Variants of an antibody Fv designed against RsfS

The target was ribosomal silencing factor RsfS from Gammaproteobacteria.

Target sequence: MNSKQLLDFAIDKVDDMKARDIVKLDVRETSSITDYLVICSGNSKRHVQSIAEHVAKEARHAGETPLGHEGQDAGEWVLVDLGDVVVHVMQDQTRDFYDLEKLWG

Starting Fv, numbered sequentially along each chain: VH: EVQLVESGGGLVKPGGSLRLSCAASGFTFSTYLMHWVRQTPEKRLEWVATIRYDGKKKYFPDSVKGRFTISRDNAKNSLYLQMNSLRAEDTAVYYCARSLPAFIPGPLEAMGVWGQGTTVTVSS VL: DIVMTQTPLSLSVTPGQPASISCKSSQRLPQSGEYSFLNWYLQKPGQSPQLLIYYNSYRASGVPDRFSGSGSGTDFTLKISRVEAEDVGVYYCMQSYKKPQTFGGGTKVEIK

This is the structural model for those sequences.
């Protein structure tokens, strides 16, 4: 997939799992590791884990094997690195505290 | 122990070419962003190039874009900088650098580990 | 390009005394709490640069707690609470917010 197709794919996969407050950020001018960030919320540790696992699993099946997958066990903040897109799945408290949208937006 | 060892520096005339190499050891090379940073004779530090883990994204400042190429061979734990059309202002010590580990909020562009450097002198 | 300006250019410090180095960016760097895209390096005499502080407030592995970073927006500071002999060298700030990533001009720290 190209970067835009991968972005749409990632958004679709977090939405499949009912992720809340999905935000996409174009970081091509500021990041050396990715083109887009997808930031979204889950309702609980288990929901965050389920969203991130679904993204990782579906990406692998689509031939876009994740380059990285961090924080899965804790379930407060899970990162799935798809190369041109990095997905952040967070519980609300953690999302509000780190406020990645302010750093990157 | 994490090590980066640069080689390939030397004296070259303006318009010439050089290829720098960086041998990496002590870490999983294929999971890190790699960089070249140079230090001019005036001791200024300048970012020169970045390459992503998979080698598919490469970034350069305008000062070297079109003249320099970065590549990596993950099977050999090696990073390369091909420098063409060299100019006097390219004279510097060239450092190979590795990014920080992936689990850190924000961009992963801080250079956590640096090599010893290799000297490039561009002179008539 | 974002220009990084360091002051002072050099600093002579009695051992055991504090030191403070300023770094100013020509554009605001994004901020979340104490996090920003501002990093600090030390180059000791005859050595390569080494990372001291990343994201403005995080010490790199093995860096003593006498080093601290602070600041926001365009104004950033590196503090050394008690300067020791091994702290001699040139200190550089670097912004990692926008390409090209840029360094300050350096601040030389010496022992008096």
């Amino acid at each position: 997939m190209n970067s835009k197709q991968l972005l749409d794919f990632a958004i679709d996969k977090v939405d499949d799992m009912k992720a809340r407050d999905i935000v996409k950020l174009d970081v091509r001018e500021t990041s050396s590791i990715t083109d887009y960030l997808v930031i979204c919320s889950g309702n609980s540790k288990r929901h965050v884990q389920s969203i991130a696992e679904h993204v990782a699993k579906e990406a692998r099946h689509a031939g876009e094997t994740p380059l990285g997958h961090e924080g899965q066990d804790a379930g407060e903040w899970v990162l799935v690195d798809l190369g041109d897109v990095v997905v952040h799945v967070m519980q609300d408290q953690t999302r509000d505290f780190y406020d990645l949208e302010k750093l990157w937006g | 122990e994490v090590q980066l060892v640069e080689s390939g520096g030397g004296l070259v005339k303006p318009g010439g070419s050089l290829r720098l190499s960086c041998a990496a050891s002590g870490f999983t090379f294929s999971t890190y962003l790699m960089h070249w940073v140079r230090q001019t004779p005036e001791k200024r530090l300048e970012w020169v190039a970045t390459i992503r883990y998979d080698g598919k994204k490469k970034y350069f400042p305008d000062s070297v874009k079109g003249r320099f190429t970065i590549s990596r061979d993950n099977a050999k734990n090696s990073l390369y900088l091909q420098m063409n059309s060299l100019r006097a202002e390219d004279t510097a010590v060239y450092y190979c650098a590795r990014s920080l580990p992936a689990f850190i909020p924000g961009p992963l562009e801080a250079m956590g580990v640096w090599g010893q450097g290799t000297t490039v002198t561009v002179s008539s | 390009d974002i220009v990084m300006t360091q002051t002072p250019l050099s600093l002579s410090v009695t051992p055991g005394q504090p030191a403070s180095i300023s770094c100013k960016s020509s554009q605001r760097l994004p901020q979340s709490g104490e996090y920003s895209f501002l990093n600090w390096y030390l180059q000791k005499p005859g050595q390569s640069p080494q990372l001291l502080i990343y994201y403005n407030s995080y010490r790199a592995s093995g860096v003593p707690d006498r080093f601290s970073g602070s600041g926001s927006g365009t104004d950033f500071t590196l503090k050394i609470s008690r300067v020791e002999a091994e702290d001699v060298g040139v200190y550089y700030c670097m912004q990692s917010y926008k390409k090209p990533q840029t360094f300050g001009g350096g601040t030389k720290v010496e022992i008096k």

All structures and binding outcomes were predicted by computer, and none was measured.

The first candidate carried valine in place of VH Pro107 and leucine in place of VL Lys99. The prediction was that it weakened binding. The proline had rested against target Trp104, and the lysine had hydrogen-bonded to the backbone of target Arg28 and Ser31, which a leucine side chain cannot do. No reliable complex was obtained, and the effects of the two edits could not be separated.

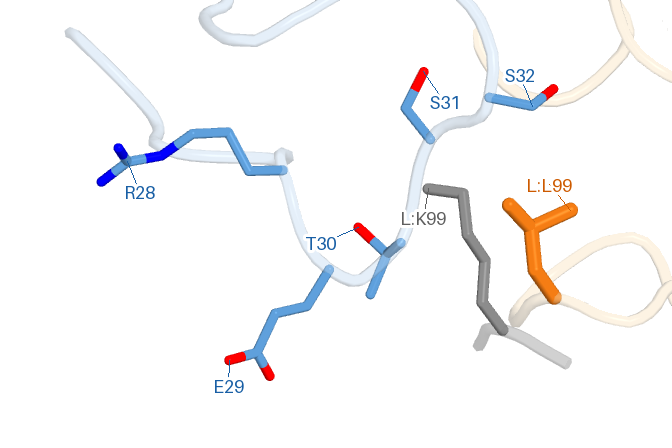
Leucine (orange) in place of VL Lys99 (gray), beside target Arg28 to Ser32 (blue). Here and below, any dashes link polar atoms that lie close in one sampled model; some don't hold up in repeat predictions, and the text doesn't count them.

Introducing glutamate in place of VH Lys57 and leucine in place of VH Tyr59 gave a decline in predicted binding. The lysine had formed a salt bridge with target Asp35, and the tyrosine had lain against target Ser32. Repulsion between glutamate and aspartate was a plausible cause, but the edits were paired and the new binding geometry was uncertain.

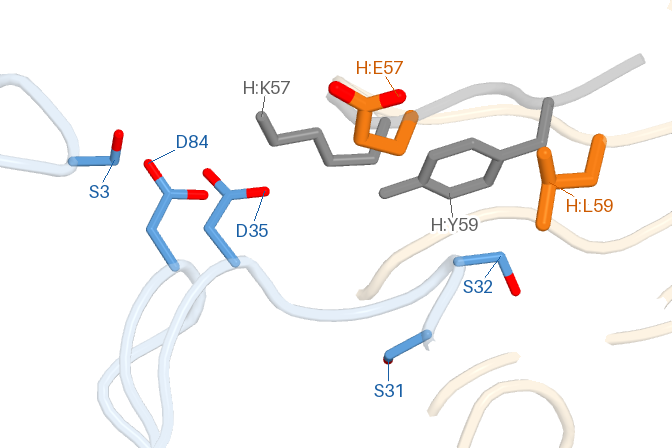
Glutamate and leucine in place of VH Lys57 and Tyr59, with target Ser32, Asp35 and Asp84.

For the candidate with asparagine in place of VH Ser99, predicted affinity rose, and it became the baseline. The serine had made no consistent target contact, and the asparagine only grazed target Ile33, so the benefit was probably indirect. VH Arg52 left target Gly83 for target Thr34 and the Ser32 backbone, while VH Thr31 reached target Leu67.

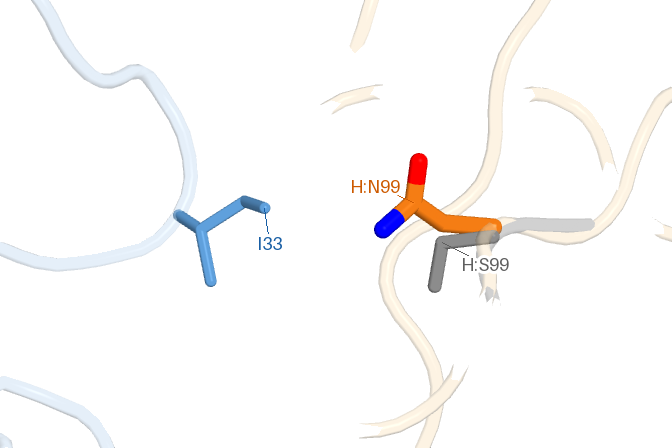
Asparagine in place of VH Ser99 near target Ile33, with the earlier binder overlaid on the new pose.

Leucine in place of VH Pro107 was predicted to weaken binding. The proline had fitted against target Ile33, Val86 and Trp104, whereas the leucine kept only Ile33. This nonpolar patch appeared to suit a compact, rigid ring better than a longer, flexible side chain.

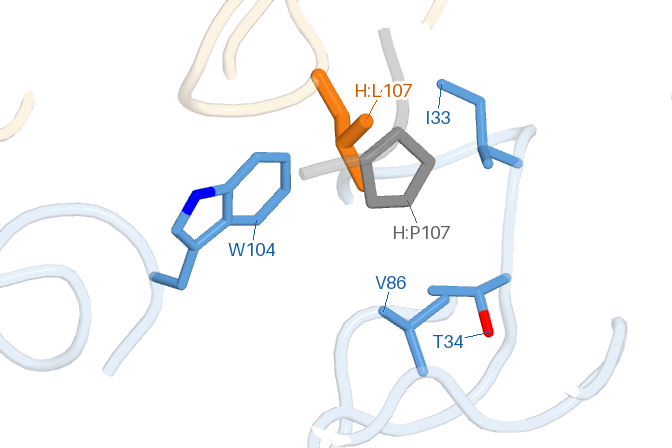
Leucine in place of VH Pro107, with target Ile33, Thr34, Val86 and Trp104.

Introducing arginine in place of VL Gln101 produced no clear shift in computed binding, and the edit was set aside. The glutamine had just reached target Ser32, while the arginine hydrogen-bonded to it and to the target Thr30 backbone. Losses elsewhere, including the VH Arg52 contacts with target Ser32 and Thr34, may have offset these bonds.

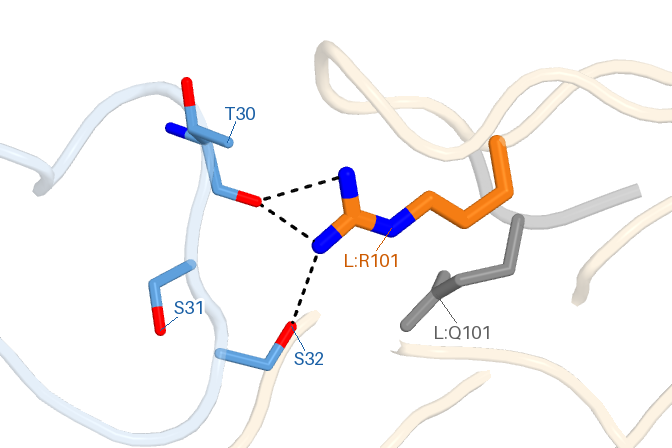
Arginine in place of VL Gln101, with target Thr30, Ser31 and Ser32.

With glycine in place of VH Ala102, modelled affinity fell relative to the baseline. The alanine had touched target Asp81, whereas the glycine only brushed target Glu70. Removing the methyl group may have both cost that contact and loosened CDR-H3, although VH Phe103 gained contact with target Ile33 and Leu79.

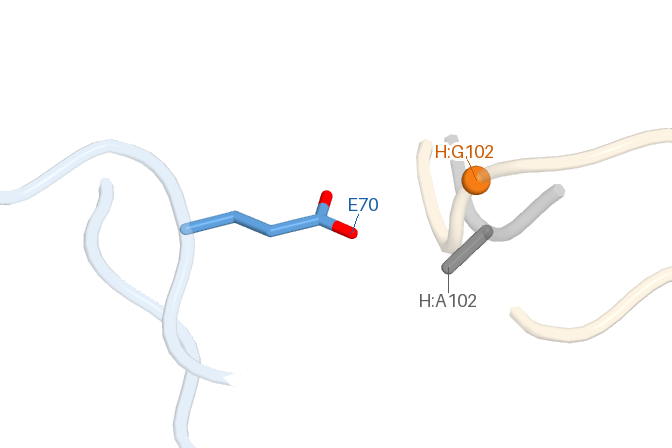
Glycine in place of VH Ala102 near target Glu70, with the earlier binder overlaid on the new pose.

Asparagine in place of VH Pro105, together with phenylalanine in place of VL Tyr97, was predicted to weaken binding greatly. The proline had sat against target Trp77 and Leu103, but the asparagine retained only a marginal contact with Trp77. VL residue 97 exchanged packing against target Thr30 for a hydrogen bond from its own backbone. A polar amide facing a hydrophobic surface seemed the likelier problem, though neither edit was tested alone.

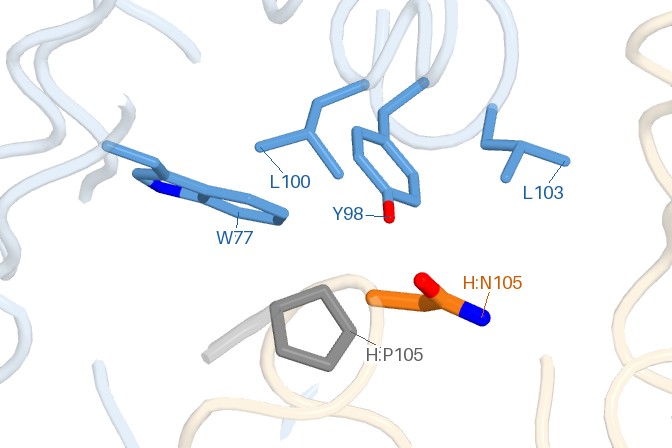
Asparagine in place of VH Pro105, with target Trp77, Tyr98, Leu100 and Leu103.

Introducing valine in place of VH Asn99 and asparagine in place of VH Glu109 led to a steep decline in predicted binding. The glutamate had hydrogen-bonded to the side chain and backbone of target Ser32 and lain against target Ile33, which VH Asn99 only skimmed. The shorter, neutral asparagine might have failed to keep those bonds, but the candidate also removed an earlier favorable edit, and it yielded no dependable structure.

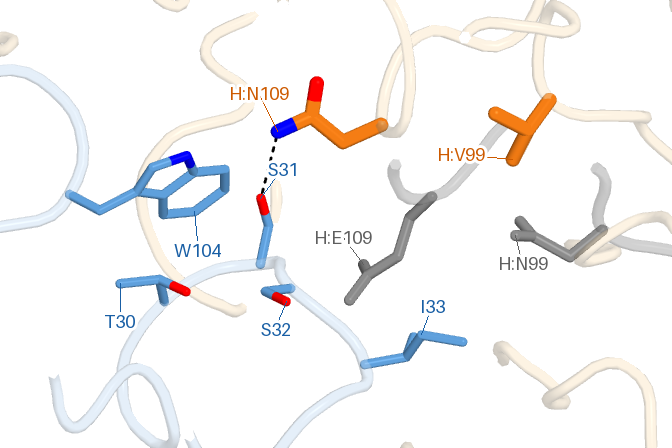
Valine and asparagine in place of VH Asn99 and Glu109, with target Thr30 to Ile33 and Trp104.

For the candidate with valine in place of VL Phe37, computed affinity stayed about level, and the baseline was kept. The ring had covered target Leu103 and Trp104, while the valine reached only Trp104. New contacts elsewhere, such as VH Pro105 with target Tyr98, may have compensated.

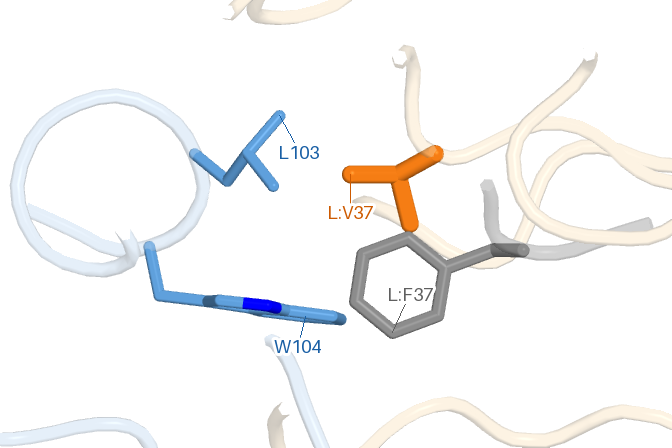
Valine in place of VL Phe37, with target Leu103 and Trp104.

Lysine in place of VL Gly33, combined with arginine in place of VL Lys99, was predicted to strengthen binding, and both edits were carried forward. Where the glycine had scarcely met target Phe97, the new lysine hydrogen-bonded to the backbone of target Asp96 and Phe97. The arginine kept the bond to the target Arg28 backbone, lost the one to Ser31 and replaced packing against Ser32 with a hydrogen bond. Long, basic side chains are good donors to exposed backbone carbonyls, and either edit could have supplied the gain.

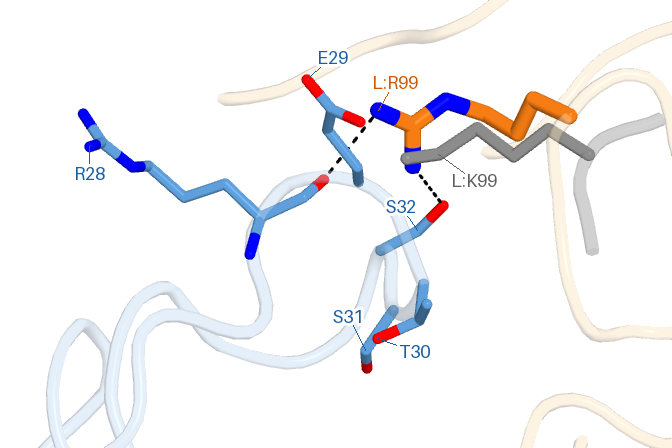
Arginine in place of VL Lys99, with target Arg28 to Ser32.

Introducing serine in place of VH Pro107 brought a decline in modelled binding. In this baseline, the proline had contacted target Ser31, Ile33, Thr34, Leu37 and Trp104, and its backbone had hydrogen-bonded to Ser31. The small, polar serine made only glancing contact with Ile33 and Trp104. As with leucine, the result suggested that the shape of proline mattered here.

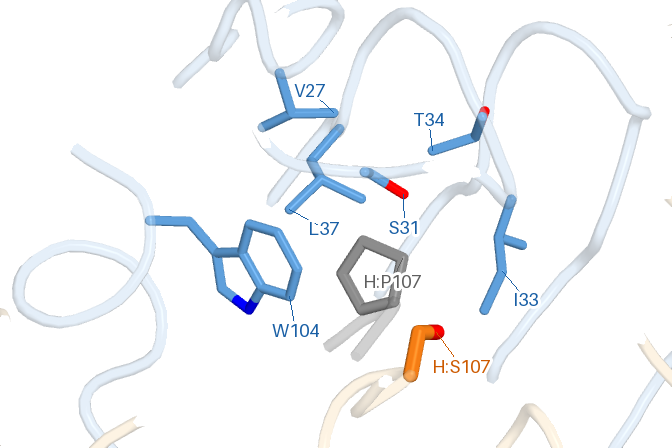
Serine in place of VH Pro107, with target Ser31, Ile33, Thr34, Leu37 and Trp104.

When arginine in place of VL Gln101 was tried on the updated baseline, predicted affinity rose, and the edit was retained. The glutamine had lacked a stable target contact, and the arginine again bonded to target Ser32 and the Thr30 backbone. This time VH Arg52 lost nothing, although VH Glu109 gave up contact with target Ser31 and the Ser32 backbone. The value of the edit therefore appeared to depend on its surroundings, which now included VL Lys33 and Arg99.

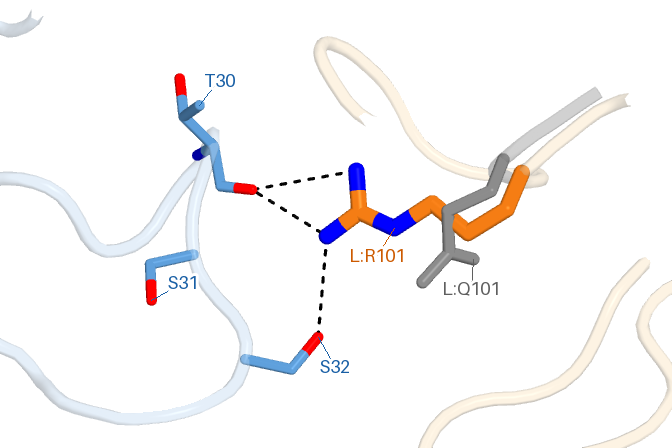
Arginine in place of VL Gln101, beside target Thr30 to Ser32.

Tyrosine in place of VH Leu100, paired with phenylalanine in place of VL Leu29, was predicted to strengthen binding, and the pair entered the baseline. Neither position held a steady target contact before or after, so direct contacts did not explain the result. One or both rings may have reshaped the loops: VH Phe103 moved from target Glu70 to Ile33 and Asp81, and VH Ile104 replaced VH Pro105 against target Trp77.

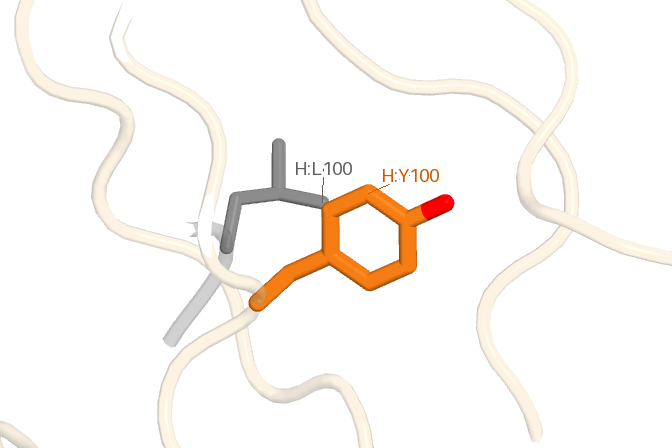
Tyrosine in place of VH Leu100, with no target residue near enough to be drawn.

Introducing histidine in place of VL Phe37 gave no appreciable shift in predicted binding, and the edit was not kept. The histidine preserved the packing against target Leu103 and Trp104 and added a hydrogen bond to the Leu103 backbone, but lost contact with target Thr30. Together with the valine result, this suggested a tolerant position.

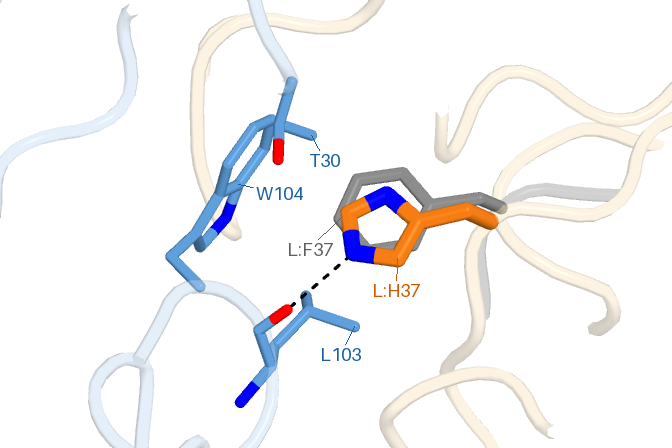
Histidine in place of VL Phe37, with target Thr30, Leu103 and Trp104.

For the candidate with glutamate in place of VH Gly106, modelled affinity fell sharply. The glycine had lightly touched target His88 and Trp104, whereas the glutamate grazed target Trp77 and Leu100. VH Phe103 lost target Ile33 and Asp81, and VH Pro105 lost target Leu103. Added bulk and charge beside this largely hydrophobic surface probably displaced the loop.

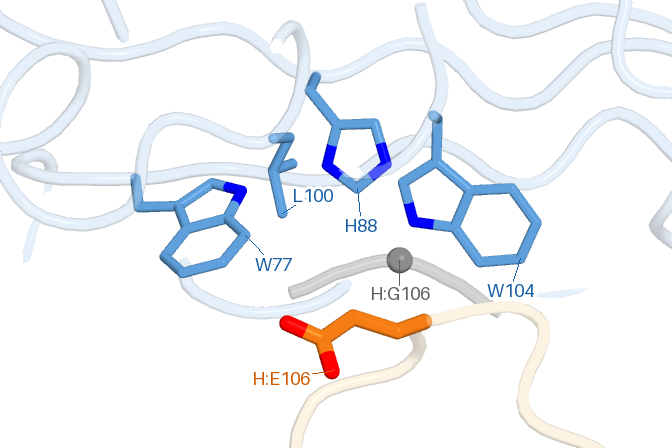
Glutamate in place of VH Gly106, with target Trp77, His88, Leu100 and Trp104.

The best design overall carried Asn99 and Tyr100 in VH, and Phe29, Lys33, Arg99 and Arg101 in VL. It was predicted to bind far better than the starting Fv, and its interface was modelled with confidence.

Final sequence: VH: EVQLVESGGGLVKPGGSLRLSCAASGFTFSTYLMHWVRQTPEKRLEWVATIRYDGKKKYFPDSVKGRFTISRDNAKNSLYLQMNSLRAEDTAVYYCARNYPAFIPGPLEAMGVWGQGTTVTVSS VL: DIVMTQTPLSLSVTPGQPASISCKSSQRFPQSKEYSFLNWYLQKPGQSPQLLIYYNSYRASGVPDRFSGSGSGTDFTLKISRVEAEDVGVYYCMQSYKRPRTFGGGTKVEIK

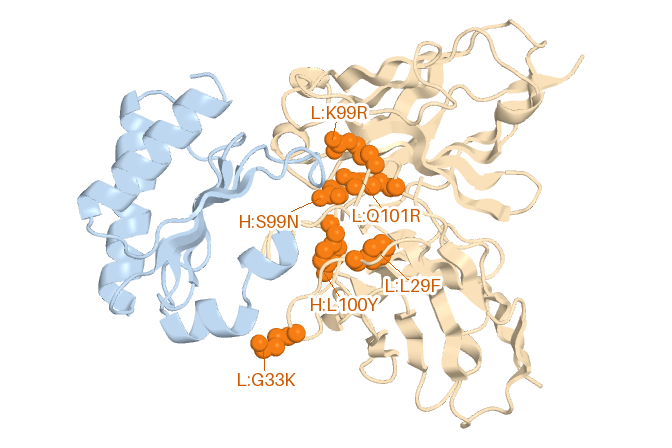
The final complex, with the target in pale blue, the Fv in pale orange and the side chains that differ from the start as orange spheres.

Taken together, the predictions favored nonpolar CDR-H3 residues against the hydrophobic face of RsfS. VH Phe103 met target Ile33, Leu79 and Val86, VH Ile104 met target Trp77, VH Pro105 met target Leu100 and Leu103, and VH Pro107 met target Ile33, Leu37 and Trp104. Along the target loop from Arg28 to Ser32, they favored long hydrogen-bonding side chains, supplied by VH Glu109 and VL Arg99 and Arg101. Basic residues at VH 52 and 57 paired with target Asp84 and Asp35, respectively, while CDR-L1, including VL Lys33, covered the region around target Phe97 and Leu103. Away from the main contacts, VH Asn99 and the aromatic pair of VH Tyr100 and VL Phe29 were preferred, and VL 37 accepted phenylalanine, valine or histidine.

The predictions argued against replacing VH Pro107, trimming VH Ala102 to glycine or putting an acidic side chain at VH Gly106. On the weaker evidence of paired edits, they also disfavored a polar residue at VH 105, a negative charge facing target Asp35, and side chains at VH 109 or VL 99 too short or too nonpolar to hydrogen-bond to the target loop.